# Side-chain substitutions in a minibinder against a 4'-phosphopantetheinyl transferase

The target is a 4'-phosphopantetheinyl transferase superfamily protein from Flavobacterium.

Target sequence: MIGNDIVDLALAKKQSNWRRKGYLEKIFTQQEQHLINNTQNPNLMVWNLWSRKEAAYKIYNRETSIRAFIPLQLECSYESENIGTVSCRGFEYFTKTVLSEDFVYTIAVSQQDLFKTIAAIVIEDKIIKVDGIPFLENQNSSFKRVVSITHHGRFWKGIALKFEY

Starting binder sequence: MDFEKLSKEELLEEFIKLVAENGVYLDGVGEDVEVLAKALAKLAREEYKEEIEDVKEENPDDPGAEKEYLYNAVVDLVNWFKY

Structure prediction before any mutation:
């Protein structure tokens, strides 16, 4: 299973006051708050960790059918700005993050080897849902490919598994 | 943003902008924009209940402080549940 999340950093700055009372405690574990408070760029760390939680939550939601506001239950293990894992209720997800001046973009997978099998998709690609899970429809094949789509502000990203499901 | 100075329609327009910019669809919310805005505000008040009470207690003469907190809390929930 796959998930992704993109954060438009300019839009996030306008929309979210992450310095407000109680935000860090509501969203981030004590370990994650330590990371945020001990970096040279706390704003970038906030959205890095948020994007990891969101990408992993998409996998958790799709595999369990649970839809909930549970950011504290998605704990990031921060290996670097580009790589980490997320633990949730006995599951482990693997993350890769791309940072830029304009965005933070995280891809999550349920198994490490799935990273090799991800392909980008475009907004024009035909998507179908089976039991609430999106798949890429190919009329030249009976096979369906799992997709994940994310949109924030200026940015739209879609990914699909290369193999059929 | 000063939610106290917004009419009901202006408040709904701000929530529509947030939903449109984030591409969010919330299951179980009616298609009526007013129903969506009320549902999001209700969800935010439930999720951030203690934080909102603290803001009210710390700012007894500024009802705008509660409304600003609620706006930011709604944004967080919208962003969490978006695609």
């Amino acid at each position: 299973m796959i998930g992704n999340d993109i954060v438009d950093l300019a839009l996030a700055k306008k929309q979210s006051n992450w310095r407000r009372k109680g935000y860090l405690e509501k969203i981030f574990t004590q370990q994650e708050q330590h990371l945020i408070n001990n970096t040279q760029n706390p704003n970038l760390m906030v959205w890095n960790l948020w994007s990891r939680k969101e990408a992993a939550y998409k996998i958790y939601n799709r595999e369990t059918s649970i839809r909930a506001f549970i950011p504290l239950q998605l704990e990031c293990s921060y290996e670097s700005e580009n790589i980490g894992t997320v633990s949730c209720r006995g599951f482990e997800y693997f993350t890769k993050t791309v940072l830029s001046e304009d965005f933070v973009y995280t891809i999550a997978v349920s198994q490490q080897d799935l990273f090799k099998t991800i392909a980008a998709i475009v907004i024009e690609d035909k998507i179908i849902k089976v039991d609430g899970i999106p798949f890429l429809e190919n009329q030249n094949s009976s096979f369906k490919r799992v997709v994940s789509i994310t949109h924030h502000g200026r940015f739209w990203k879609g990914i699909a598994l290369k193999f059929e499901y | 943003m000063d939610f106290e100075k917004l009419s009901k329609e202006e408040l709904l327009e701000e929530f529509i902008k947030l939903v449109a910019e984030n591409g969010v669809y919330l299951d179980g919310v009616g298609e009526d924009v007013e129903v969506l805005a009320k549902a999001l505000a209700k969800l935010a008040r439930e999720e951030y209940k203690e934080e909102i009470e603290d803001v009210k207690e710390e700012n007894p003469d500024d009802p705008g402080a509660e409304k600003e907190y609620l706006y930011n809390a709604v944004v967080d929930l919208v962003n969490w549940f978006k695609y």

Every structure and binding effect described here is computed rather than measured.

## W80->K

Predicted binding drops sharply with W80->K. In the starting design, W80 on binder helix 3 lies against target W50, K53, E54, Y57, F69, I70, P71 and L74 and hydrogen-bonds to the backbone of target A68. The mutant cannot be placed reliably, probably because a slender, charged lysine cannot replace a broad ring in this largely hydrophobic pocket. The starting design remains the current lead.

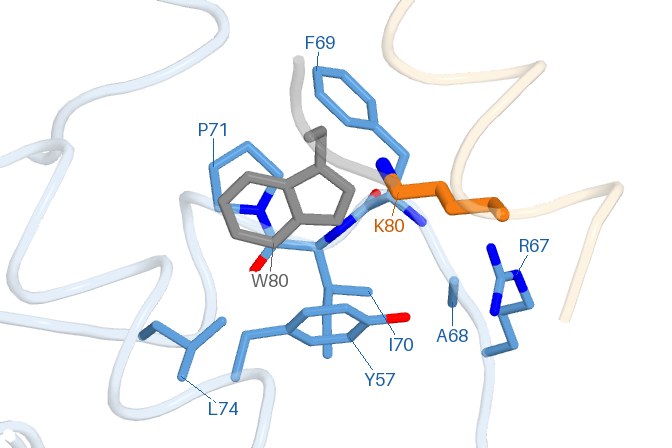
W80->K overlaid on the earlier pose, with the old side chain gray, the new one orange and target residues, including Y57, F69 and P71, blue. The close-ups each come from a single predicted structure, whose polar contacts are dashed; a bond that most other predictions lack is treated as absent in the text.

## E21->M/D27->S/V75->T

Relative to the current lead, E21->M/D27->S/V75->T scarcely alters the modelled association and is not kept. Binder position 21, on helix 1, loses contact with target L11 and a backbone hydrogen bond to G153, while loop position 27 stops grazing target R67. On helix 3, T75 meets target Q15 as valine does. The lost contacts appear dispensable.

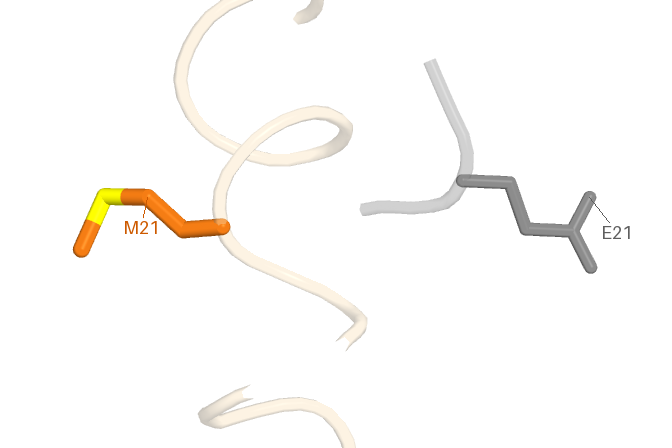
E21->M, with the old binder overlaid on the new pose and no target residue near enough to draw.

## Y71->Q

Y71->Q seems to leave predicted complex formation unaffected and is not adopted. Neither side chain at this helix 3 position touches the target consistently. Elsewhere, binder E47 gains packing against target K26, and binder D54 loses its salt bridge to target K21.

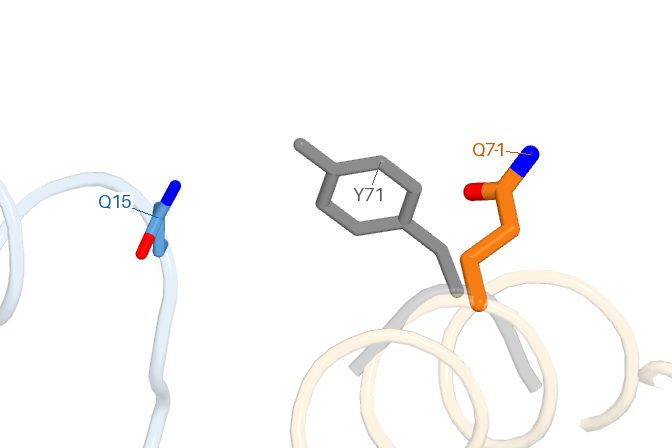
Y71->Q with target Q15.

## N72->F

The computed effect of N72->F is a large reduction in target engagement. N72, on binder helix 3, rests against target R20, whereas the mutant has no dependable bound arrangement. A bulky ring that lacks hydrogen-bonding groups may fit poorly beside this polar target loop. The current lead stands.

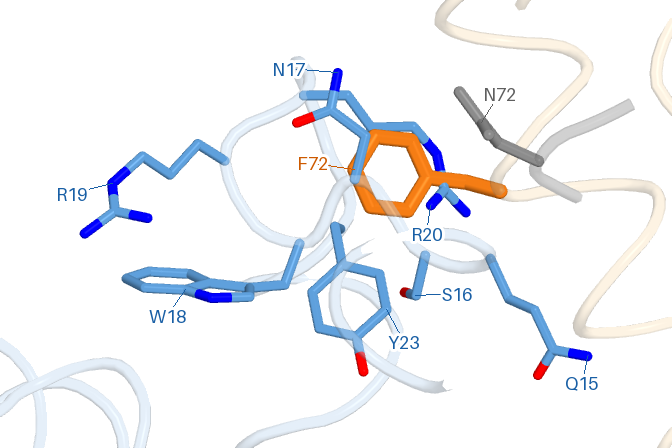
N72->F overlaid on the earlier pose near target Q15, S16, N17 and R20.

## N72->Q

The N72->Q mutant is expected to bind far more avidly than the current lead. Where asparagine only meets target R20, glutamine lies against S16, N17 and R20 and hydrogen-bonds to the backbone of Q15 and N17. One extra methylene apparently brings the amide within reach of the target's main chain. Although the salt bridge from binder D54 to target K21 is lost, this mutant becomes the current lead.

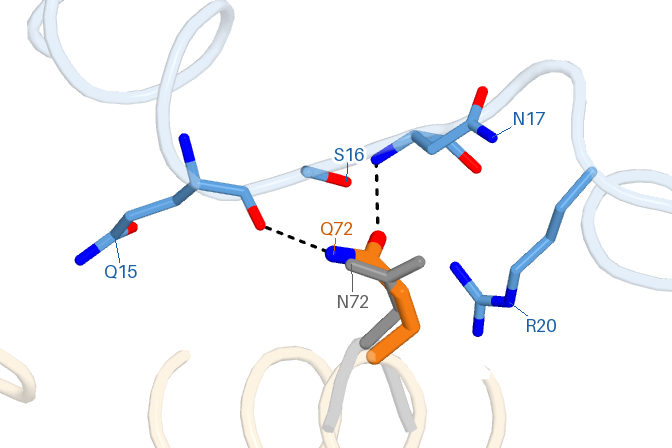
N72->Q with target Q15, S16, N17 and R20.

## D76->G

With D76->G, predicted binding falls steeply. D76, on binder helix 3, forms a salt bridge with target R20 and contacts Y23, but the mutant's placement is uncertain. Glycine removes the carboxylate and may also loosen the helix, so D76 stays.

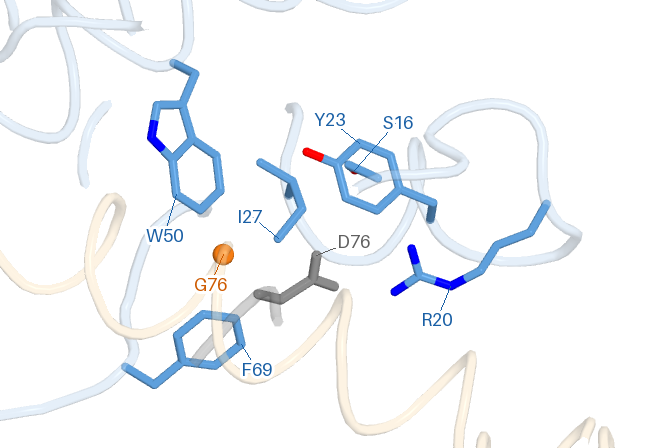
D76->G overlaid on the earlier pose near target R20, Y23 and W50.

## Y48->M/N79->L/K82->P

Y48->M/N79->L/K82->P leaves the modelled association about the same and is not carried forward. On binder helix 2, M48 keeps tyrosine's contact with target K26 but not F69. On helix 3, L79 trades a hydrogen bond to target Q15 for packing against W47 and W50.

In the binder's tail, P82 gives up a hydrogen bond to the target H151 backbone and contact with H152, and only brushes target E54 and K58. Binder D27 now rests against target R67. These gains and losses may cancel.

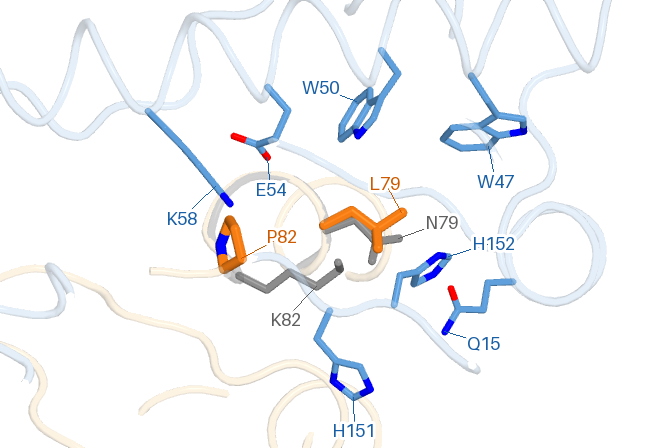
N79->L/K82->P with target residues including Q15, W47, W50, H151 and H152.

## Y25->H

Y25->H appears neutral for predicted complex formation. Neither ring at this binder loop position makes lasting contact with the target, and the current lead keeps its tyrosine.

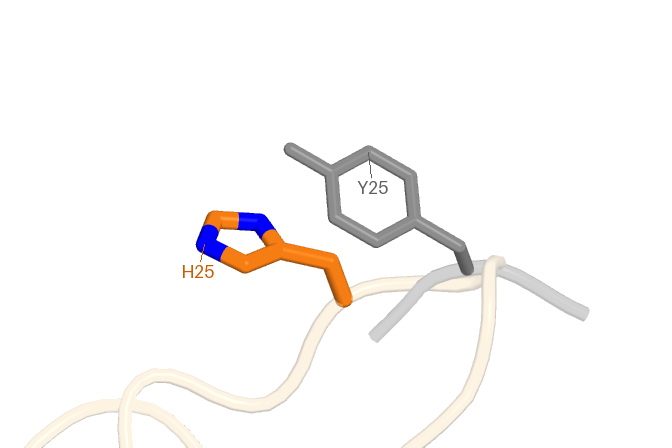
Y25->H, with the old binder overlaid on the new pose and no target residue within drawing range.

## Q72->D/D76->F/W80->R

Computed engagement is greatly reduced by Q72->D/D76->F/W80->R. The substitutions remove three features of binder helix 3: the amide that bonds to target Q15 and N17, the charge that pairs with target R20, and the ring in the hydrophobic pocket. No reliable complex emerges, and the individual effects cannot be separated. The current lead is unchanged.

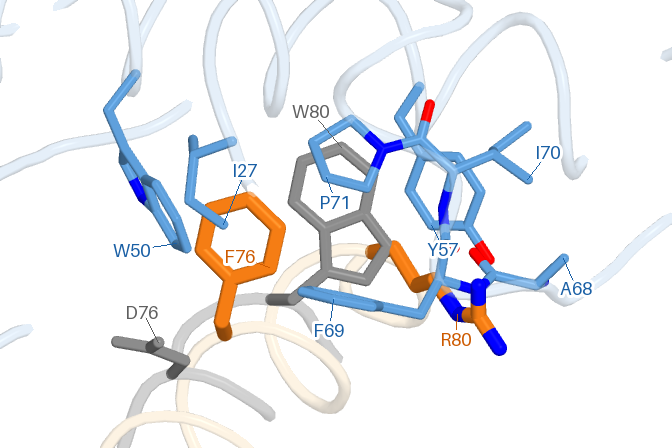
D76->F/W80->R overlaid on the earlier pose near target I27, W50, Y57 and F69.

## D76->A

Predicted binding drops heavily with D76->A, and the mutant, which has no well-defined position on the target, is set aside. Alanine favors helices yet fares poorly, as glycine does. This points to the loss of aspartate's contacts with target R20 and Y23, more than helix flexibility, as the shared cause.

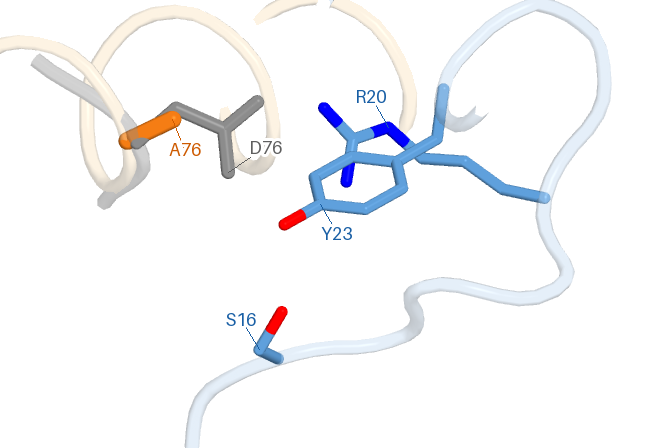
D76->A overlaid on the earlier pose near target S16, R20 and Y23.

## Y48->H/Q72->D/W80->K

Y48->H/Q72->D/W80->K greatly weakens the modelled association and is discarded. In the current lead, Y48 contacts target K26 and F69, Q72 bonds to the target backbone and W80 fills the pocket. The mutant's contacts cannot be assigned. W80->K is damaging alone in the starting design and may suffice here, though the others could contribute.

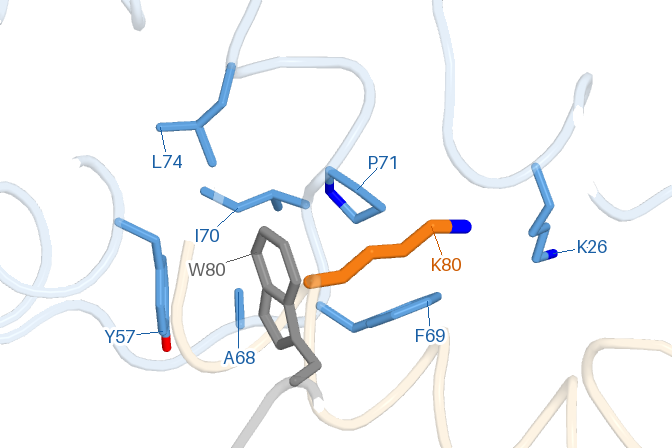
W80->K overlaid on the earlier pose near target Y57, F69, I70 and L74.

## Q72->L

Q72->L seems to strongly disfavor complex formation in the prediction, giving no trustworthy binding geometry. Leucine is close to glutamine in size, but its side chain cannot hydrogen-bond to the backbone of target Q15 and N17. Together with asparagine and phenylalanine, it suggests that binder position 72 needs both reach and polarity. Q72 is retained.

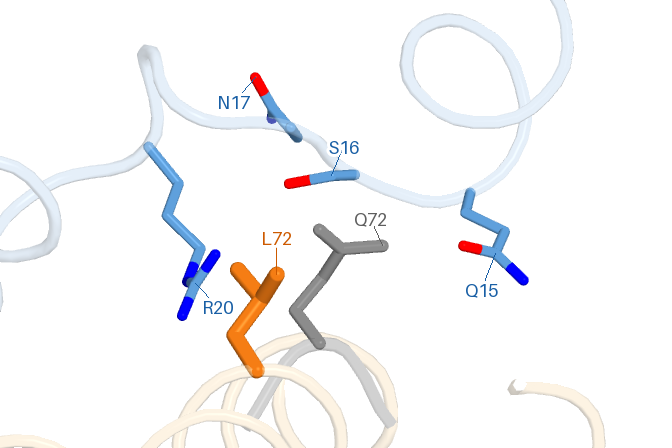
Q72->L overlaid on the earlier pose near target Q15, S16, N17 and R20.

## A73->R/V75->Y/K82->Y

With A73->R/V75->Y/K82->Y, computed engagement is far below that of the current lead, which stands. On binder helix 3, A73 only grazes target R20, whereas R73 brings a like charge close to it. Binder Y75 keeps the contact with target Q15 and adds a hydrogen bond, while Y82 loses lysine's hold on target H151 and H152.

The binder also shifts. Its Y48 leaves target F69, and its Y69 and Q72 lose hydrogen bonds to the target backbone at K21 and Q15, respectively. Charge repulsion is a plausible cause, but A73->R is not tested alone.

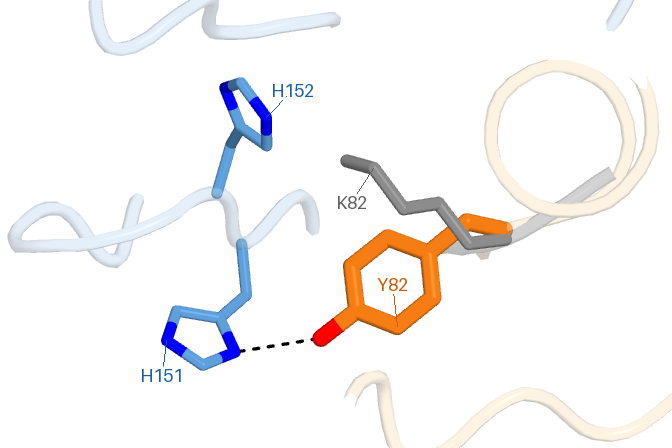
K82->Y with target H151 and H152.

## K8->E/V33->P/D54->E

The K8->E/V33->P/D54->E mutant is predicted to bind much more avidly than the current lead. On binder helix 2, D54 hardly reaches target K21, whereas the longer E54 forms a salt bridge with it. Binder positions 8, on helix 1, and 33, on helix 2, have no persistent target contact before or after. Binder Y25 also settles against target R67, D131 and G132, a change the substituted residues' contacts do not explain.

No single substitution can be credited, and all three pass into the new current lead.

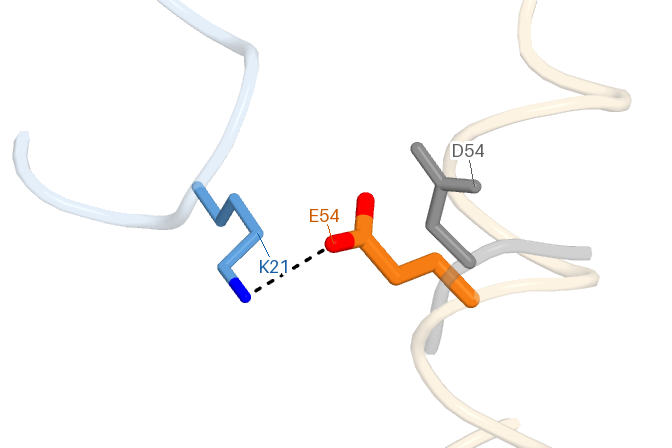
D54->E with target K21.

## Q72->D/W80->K/K82->S

Given Q72->D/W80->K/K82->S, predicted binding falls sharply. In the current lead, Q72 hydrogen-bonds to target N17 and R20, W80 occupies the pocket, and K82 bonds to the target H151 backbone. The mutant yields no credible complex and is dropped. Aspartate may be too short at position 72, but W80->K could account for the result alone.

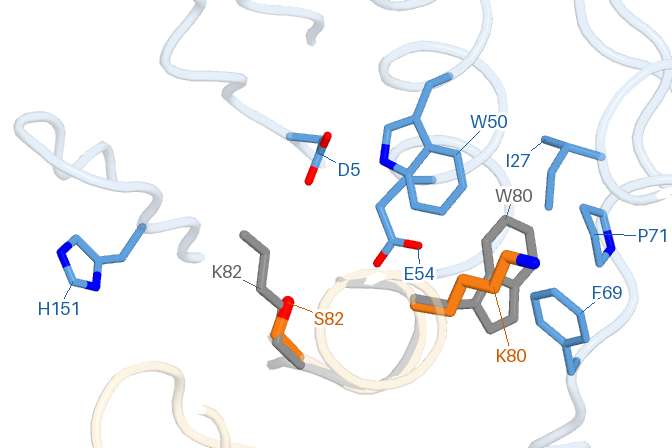
W80->K/K82->S overlaid on the earlier pose near target W50, F69, P71 and H151.

## Y25->L/E54->Q/W80->R

Y25->L/E54->Q/W80->R severely weakens the modelled association and is not kept. Binder L25 still meets target R67 but loses D131 and G132, and binder Q54 touches target K21 without a salt bridge. Binder E51 loses its bridge to target K26, and binder Q72 leaves target S16.

Binder R80 forms a salt bridge with target E54 and keeps the contacts with Y57, F69 and the A68 backbone, yet loses W50, K53, I70, P71 and L74. The new ion pair apparently cannot offset these combined losses.

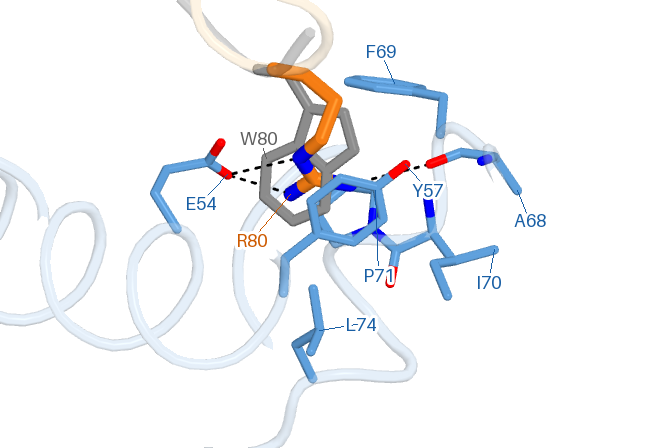
W80->R with target residues including E54, Y57, A68 and F69.

## The resulting design and what the target favors

The best design carries K8->E/V33->P/D54->E/N72->Q. It has a confidently modelled interface and is predicted to bind far better than the starting design.

Final binder sequence: MDFEKLSEEELLEEFIKLVAENGVYLDGVGEDPEVLAKALAKLAREEYKEEIEEVKEENPDDPGAEKEYLYQAVVDLVNWFKY

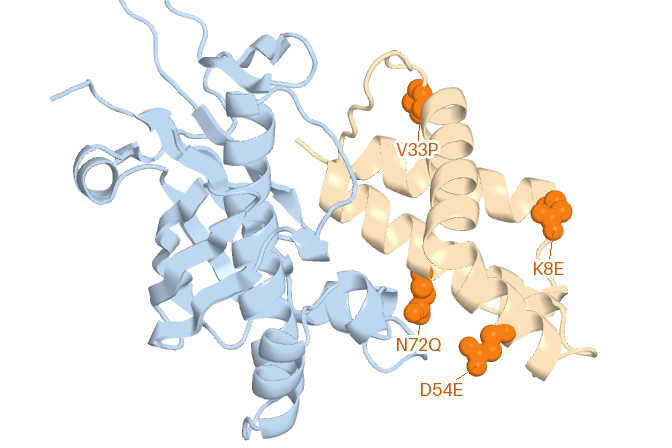
The whole final complex, with the target pale blue, the binder pale orange and the side chains from K8->E/V33->P/D54->E/N72->Q as orange spheres.

The predictions favor three anchors on binder helix 3: tryptophan at 80 for the pocket around target W50, Y57 and F69, aspartate at 76 for target R20, and glutamine's long, polar side chain at 72 for the target loop around N17.

The modelled supporting contacts are less directly tested. On binder helix 2, acidic E51 pairs with target K26, and E54 and E58 pair with target K21. Binder Y48, L77 and F81 surround target F69, while binder Y25 and D27 engage target R67.

The predictions argue against a positive charge at binder position 80, a small neutral residue at 76 and a hydrophobic one at 72. More tentatively, they also argue against a positive charge at 73, beside target R20.